The target is a RidA family protein from Actinomycetes.

Target sequence: MVSTSHNPADTQPPAPGFAHATSATGSRIIHISGQVGTDASGRVVAGGLAAQTTQALLNLGRALEAAGGKAADLVSVRFYVVDWDPSKFEALGAAGAAARVHYEFPETAVTLVGVAALFTPEHLIEIEGVAVAD

Starting minibinder: GYDFSGYKNADQLLQALAEKANDEDFVLALAMRAREKMAEIYGEKEANRYVYVLFLAANGTATEEDKEKLQEVAEALQ

Here is the predicted structure of the unmutated complex.
């Protein structure tokens, strides 16, 4: 199932990878718990925010597949970034590029907020998502 | 910025990334420079694979097969 992006003509144009709203028709809603930059061995990956975001995006795709969805079914994501400032956006861009090796996520509705801390101090980012599938 | 020309082969890049994995500015700068160089050669889509391999290298999980891409990065950084 592929979502539809909706951007009102009388608002600010969206940034790449982001739409002001997305909609999809399907029989199931998939809620994906927040994913962090932890690899299959249970360790937080080295390499800082860019590396952790890459791993978190891979984990998001894998959780989505485990629920019977596909990357294209994703309709919204929320980024929770420790101590966010705009200079960190480049790291997220690098991570998005790296993650496309495995998962080509569509445009989605996006929220990004800075947080003081995540569940474990070593984590720099957490990413949750919603998908719609059949 | 960073001068990456001293990393002449895959083993030197692996060593640098292992030593500086916690220097996230270094890792990001290397990844972005590599992406730029590989995109000039292969296009943006293929360049993404080199960025991914660099993050694997920083994490100590790059495979022997990944070393071929690291070698290409080292050569392109010269």

All structures and outcomes here are computed rather than measured, with the effect of each replacement inferred from a prediction of the interface.

The first mutant, M32Y in the binder's second helix, is predicted to bind far worse than the starting design. Methionine rests against target E90 and A94, whereas with tyrosine the binder has no reliable placement. A rigid ring may not fit where a flexible chain does. The starting design remains the incumbent, meaning the best so far and the parent of the next mutant.

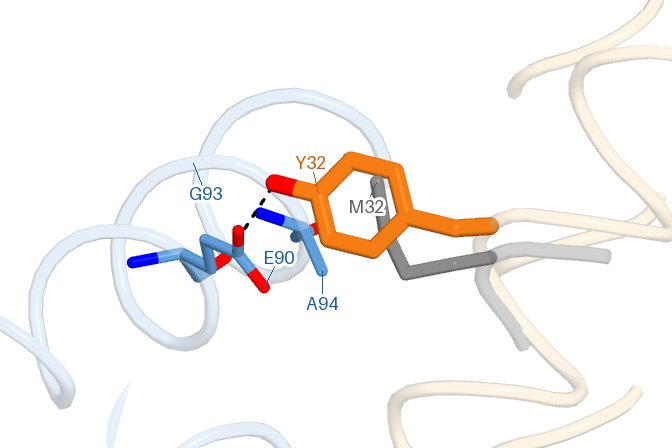
Binder M32Y beside target E90, G93 and A94, with the old side chain gray, the new one orange and the target's residues blue. Here and below, any dashes link polar atoms that lie close in one sampled model; the description keeps to bonds found in a majority of the models.

With A21L, in a binder loop, the modelled interaction gets much weaker. A21 makes a backbone-to-backbone hydrogen bond with target G47; leucine loses it and leans on target A46. Binder Y52 and F55 also lose target T54 and A94, respectively, suggesting that the added bulk disturbs the fit well beyond the loop.

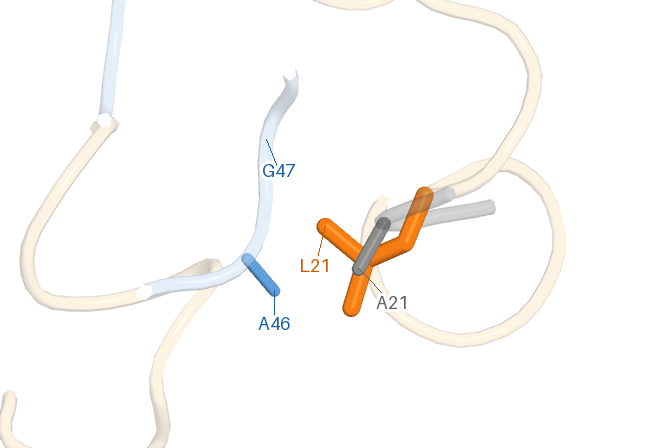
Binder A21L beside target A46 and G47.

Pairing E24N in the second helix with N48W in the third is expected to hurt greatly. E24 lies against target G48 and hydrogen-bonds to the backbone of target L49, while binder N48 touches target A97. The mutant has no dependable pose, and the cost of a shorter, neutral residue at 24 cannot be separated from that of a large ring at 48.

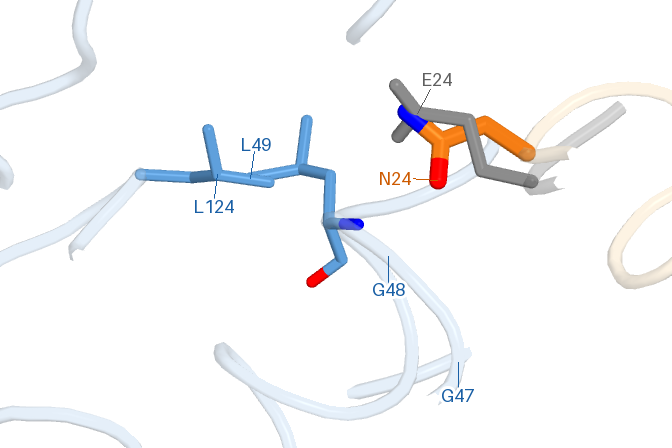
Binder E24N near target G47, G48, L49 and L124.

M32E gives a far poorer predicted binder. No convincing complex emerges, but glutamate would put a negative charge beside target E90 and offer little nonpolar surface to target A94. Together with M32Y, this suggests a preference for a flexible, uncharged chain.

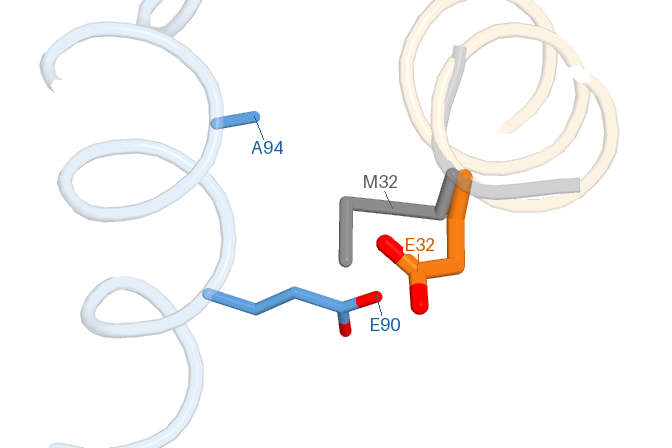
Binder M32E beside target E90 and A94.

The third-helix pair F55Y and N59Y is predicted to bind much more weakly. F55 nestles among target A50, A51, T54, A94 and A98, and N59 touches target V45 and hydrogen-bonds to the backbone of A46. The mutant's placement is uncertain. Burying a hydroxyl among alanines could be costly, as could swapping a small amide for a ring.

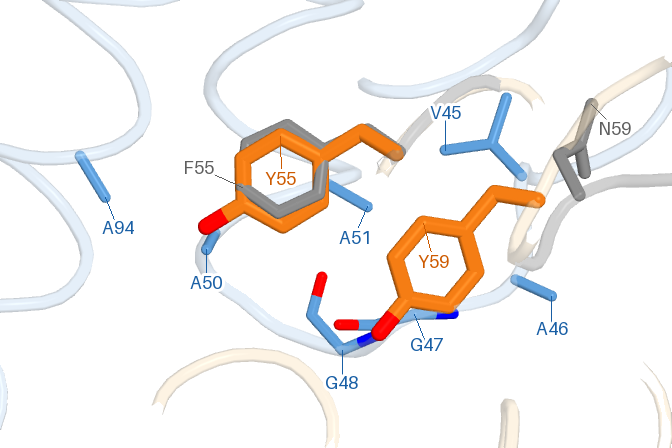
Binder F55Y and N59Y, laid onto the earlier design's pose, near target V45, A46, A50, A51 and A94.

K45W, in the third helix, makes the modelled interaction far weaker. Lysine only grazes target E104, yet the tryptophan mutant has no settled pose. The contacts do not explain so large a loss.

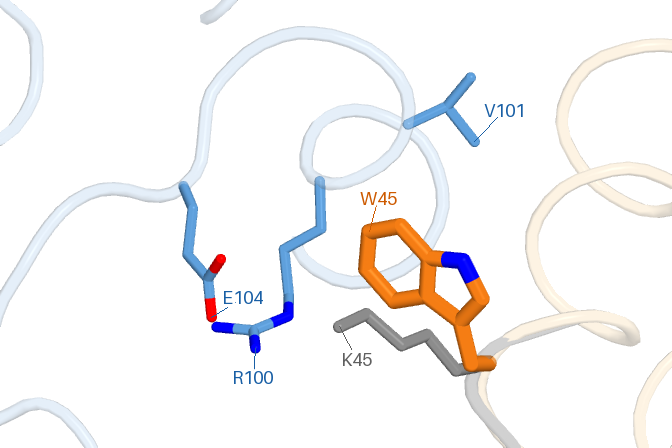
Binder K45W near target R100, V101 and E104.

E24M is predicted to bind far worse. Methionine lacks the carboxylate that can accept a hydrogen bond from the backbone of target L49, which may be why the binder can no longer be placed with confidence.

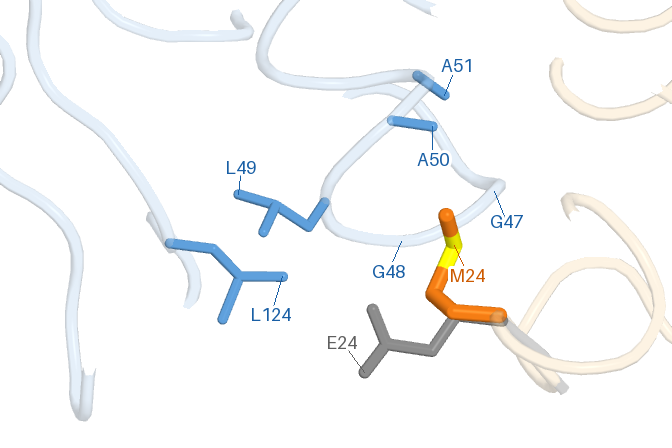
Binder E24M, laid onto the earlier design's pose, near target G47, G48, L49, A50 and A51.

Combining A21L with Y52D yields a much poorer predicted binder. On the third helix, Y52 contacts target T54, L58, A98, V101 and H102, and hydrogen-bonds to that histidine. Aspartate seems too short and too charged for this largely nonpolar patch. However, the pose is unresolved, and A21L is already very costly alone.

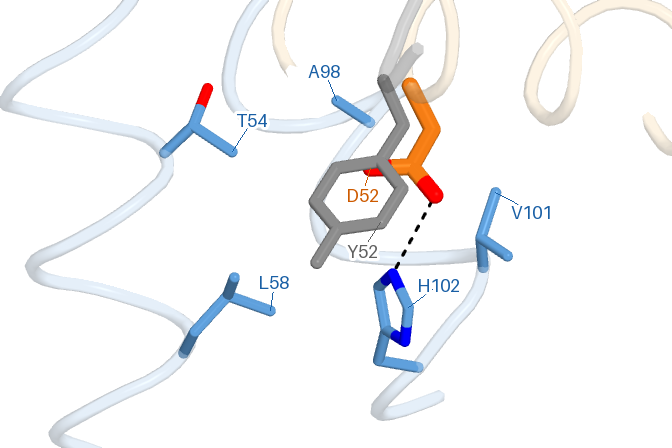
Binder Y52D among target T54, L58, A98, V101 and H102.

Y52F is predicted to bind more weakly. The ring keeps target T54, L58, A98 and H102, but the hydrogen bond to H102 and the contact with V101 disappear. Binder F55 also loses target A94. Since only a hydroxyl is removed, that group probably helps hold the ring in place.

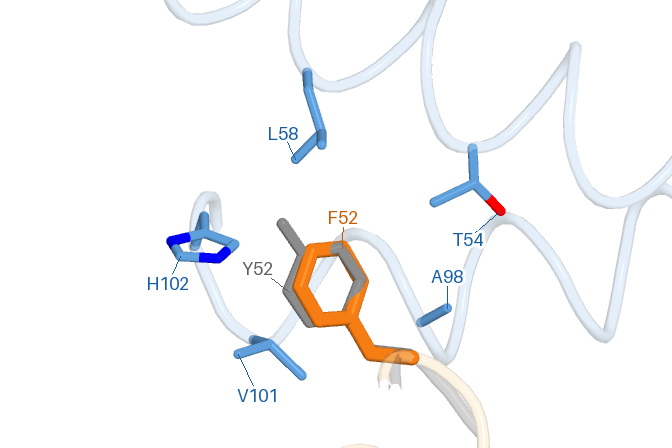
Binder Y52F among target T54, L58, A98, V101 and H102.

When L28Y accompanies Y52F, the modelled interaction gets much weaker. On the second helix, Y28 keeps leucine's contacts with target E90 and A91 and adds A50. Yet F52 holds only target T54, L58 and H102, and binder M32, R35 and F55 lose target E90, A97 and A94, respectively. The drop exceeds that of Y52F alone, so the ring at 28 may pry its neighbors off the target.

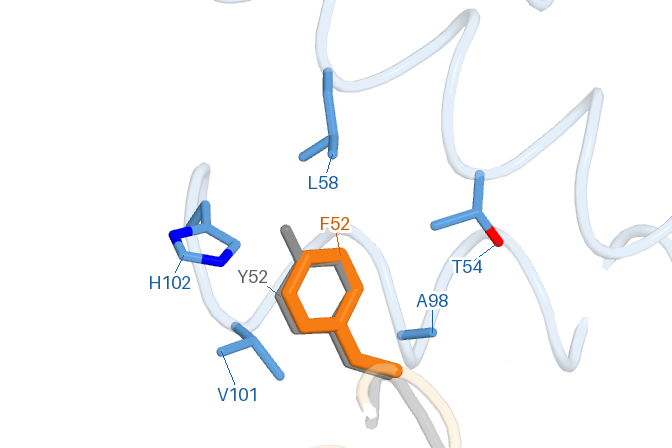
Binder Y52F, from the pair with L28Y, among target T54, L58, A98, V101 and H102.

L28M with Y52N is expected to hurt severely. No trustworthy pose shows whether methionine keeps leucine's place against target E90 and A91. Asparagine probably cannot cover the surface that tyrosine spans between target L58 and H102, though neither replacement is isolated.

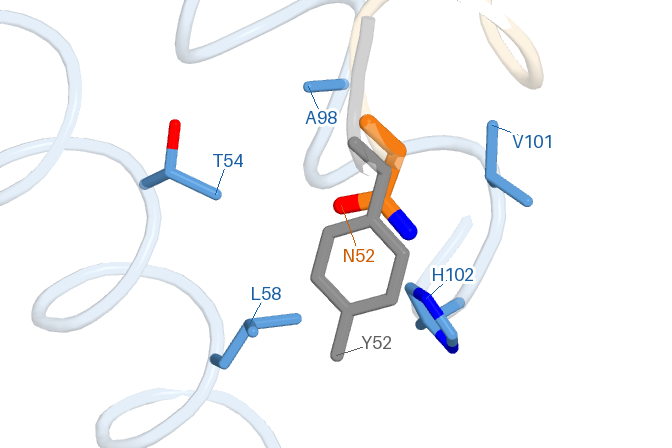
Binder Y52N among target T54, L58, A98, V101 and H102.

E24D is a poorer predicted binder than the incumbent. Aspartate keeps the charge and the contact with target G48 but loses the hydrogen bond to the backbone of target L49. Being one methylene shorter, it probably cannot reach.

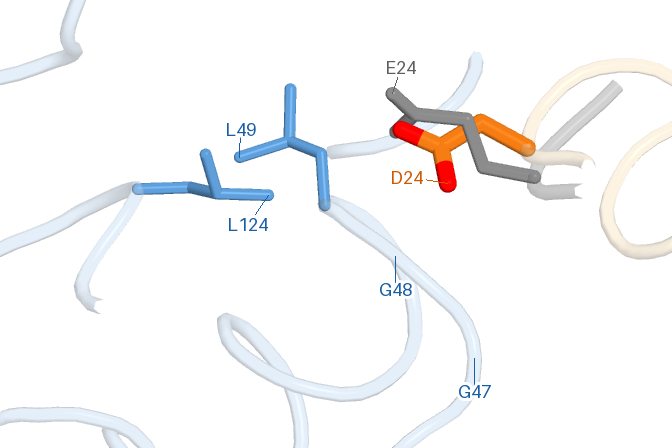
Binder E24D near target G47, G48, L49 and L124.

R35G and Y52S together are predicted to bind far more weakly. Glycine gives up the second helix's contact with target A97. Serine still hydrogen-bonds to target H102 but packs against A98 alone, and a new contact between binder L56 and target T54 does not compensate. The hydrogen bond appears insufficient without the surrounding packing, although glycine may also loosen the helix.

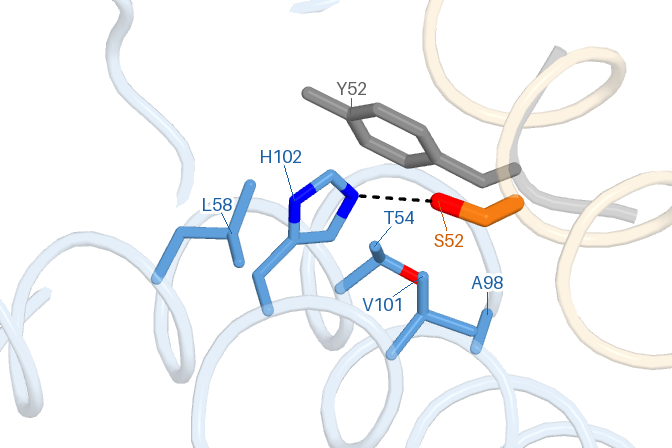
Binder Y52S among target T54, L58, A98, V101 and H102.

With A58V, in the third helix, the modelled interaction gets stronger. Alanine only brushes target A46 and G47, while valine sits against G47. Glycine leaves its backbone exposed, so a slightly larger side chain plausibly fills a gap there. The gain comes even though binder Y52 loses target T54 and L58, and this mutant becomes the incumbent.

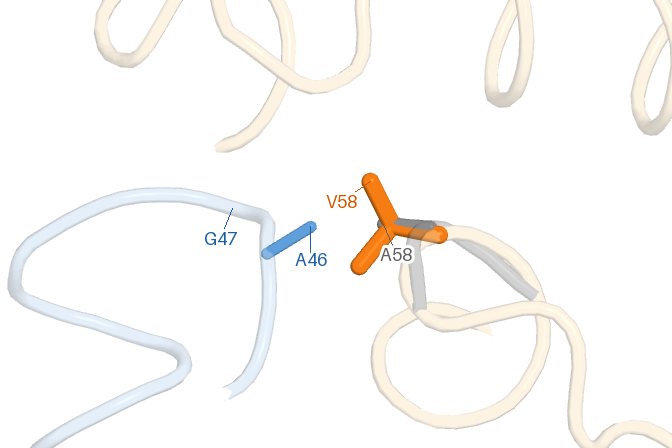
Binder A58V beside target A46 and G47.

F55T with V58I is predicted to bind far worse than the new incumbent. The complex has no well-defined arrangement. Threonine would probably leave the alanine-rich patch around target A51 and A94 underfilled, but isoleucine might also crowd target G47.

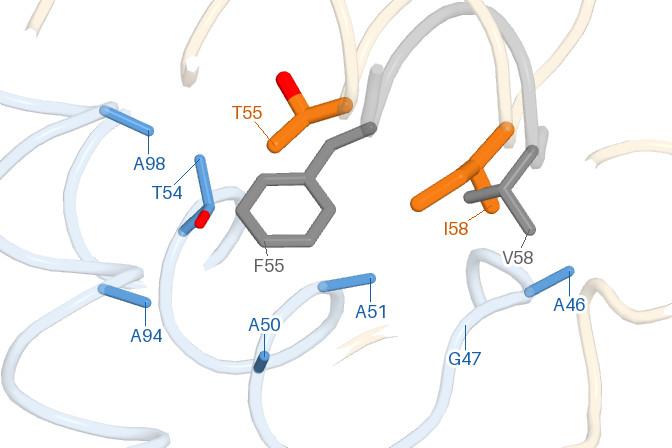
Binder F55T and V58I near target A46, G47, A50, A51, T54, A94 and A98.

N48G and R49E together are expected to help. In the incumbent, binder N48 touches target A97 and hydrogen-bonds to its backbone; glycine merely skims target A97, A98 and V101. E49 keeps arginine's contact with target V101. Elsewhere, binder Y52 regains target L58, binder V58 moves from target G47 to A46, and binder M32 and F55 lose target A94. Less bulk may let the helices settle differently, or the charge reversal may matter. Both replacements are carried forward.

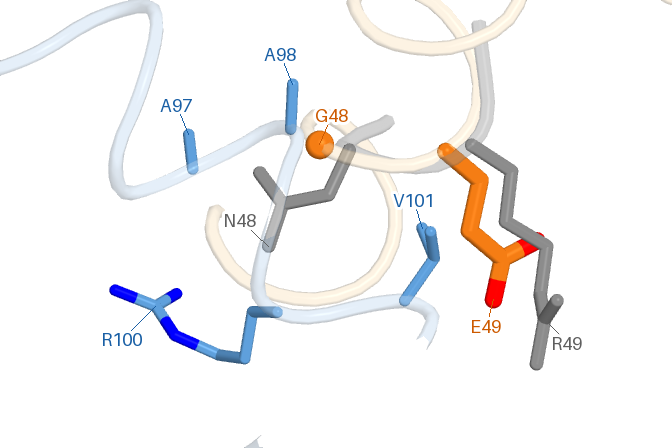
Binder N48G and R49E near target A97, A98, R100 and V101.

The triple mutant V27E, Y52E and N59A is a far poorer predicted binder. In the incumbent, V27 on the second helix rests on target G47, Y52 spans target L58, A98, V101 and H102, and N59 touches target V45 and A46. No reliable pose is found for the mutant. It would bring two negative charges to mostly uncharged surfaces and remove the amide that hydrogen-bonds to the backbone of target A46, any of which could contribute.

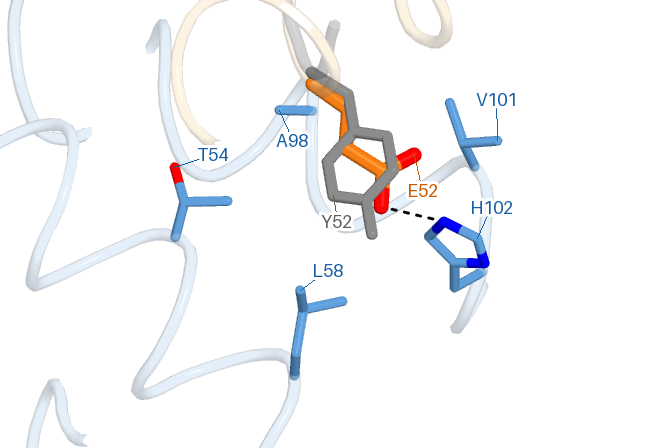
Binder Y52E among target T54, L58, A98, V101 and H102.

G48D makes the modelled interaction weaker. Where glycine makes little contact, aspartate meets target A97 and forms a salt bridge with target R100, and binder L28 gains target E90. But binder R35 now lies near the like charge of R100, and binder Y52 loses target L58. These costs may outweigh the salt bridge, and glycine stays.

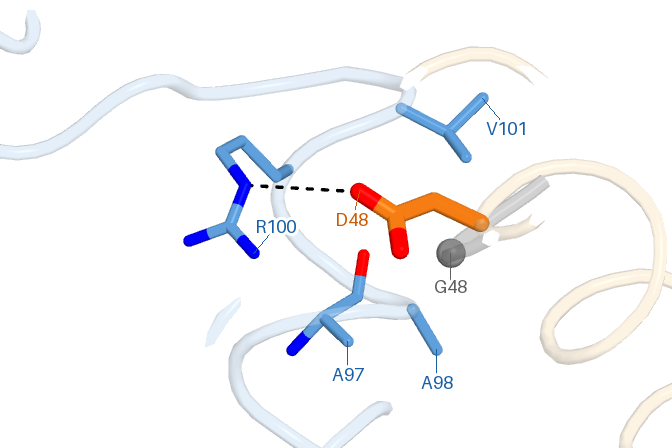
Binder G48D near target A97, A98, R100 and V101.

The mutant combining A31P, V58A and N59Q is predicted to bind more tightly. On the second helix, A31 has no lasting contact with the target, whereas proline meets target A50. Position 58 returns to alanine, which only brushes target A46 and G47, and glutamine keeps asparagine's contacts with target V45 and A46, including the backbone hydrogen bond. The binder shifts, so that its L28, M32 and R35 gain target K88, A91 and A94, respectively. Meanwhile, binder A21 loses its hydrogen bond to target G47, binder E24 leaves target G48, and binder K45 loses a salt bridge to target E104. The new seating of the second helix may explain the gain, but no single replacement can be credited. All three are kept.

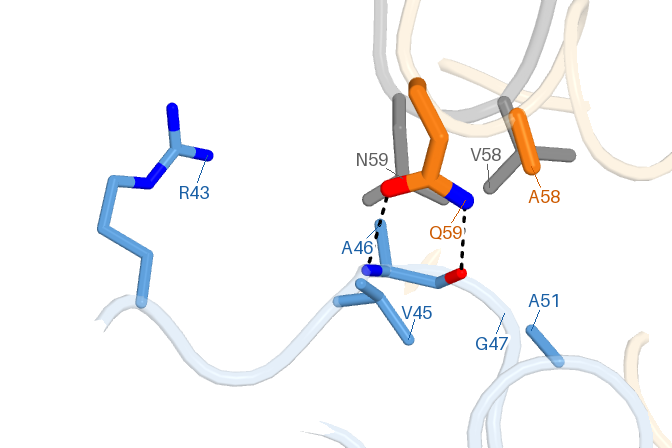
Binder N59Q and V58A near target R43, V45, A46, G47 and A51.

This last mutant is the best design overall, with a confidently modelled interface, and is predicted to bind far better than the start. It differs from the start by A31P, N48G, R49E and N59Q.

Final minibinder: GYDFSGYKNADQLLQALAEKANDEDFVLALPMRAREKMAEIYGEKEAGEYVYVLFLAAQGTATEEDKEKLQEVAEALQ

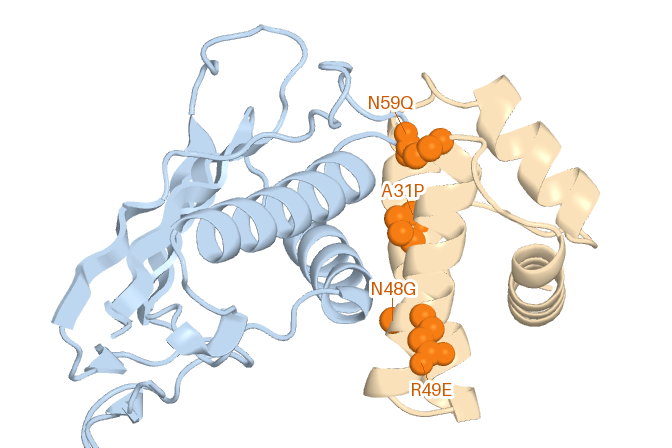
The whole final complex, with the target pale blue, the binder pale orange and the side chains that differ from the start as orange spheres.

The predictions favor a binder that covers the target's alanine-rich helices with closely fitting, mostly nonpolar side chains. Two rings on the binder's third helix appear central. Position 52 favors tyrosine, which both packs against target A98, V101 and H102 and hydrogen-bonds to H102. Phenylalanine at 55 ends up against target A51, T54, Q55 and L58, though its alternatives are tested only alongside other replacements. Binder V51 adds contact with target A94 and A98, and an amide at 59 holds the backbone of target A46.

On the second helix, the favored design sets V27 against target G47 and G48, L28 against target K88 and A91, and P31 against target A50. A flexible, uncharged M32 lies on target E90 and A91, while R35 runs along target G93, A94 and A97 and hydrogen-bonds to the backbone of G93. At the edges, the predictions favor small residues at binder positions 21, 48 and 58 and, at least in the starting pose, the full reach of glutamate at 24.

They argue against extra bulk at binder positions 21, 28, 32 and 45, negative charge beside target E90, and short or charged side chains in place of the two rings. A new contact or salt bridge does not by itself make a better predicted binder, so each replacement is best judged by what happens across the whole interface.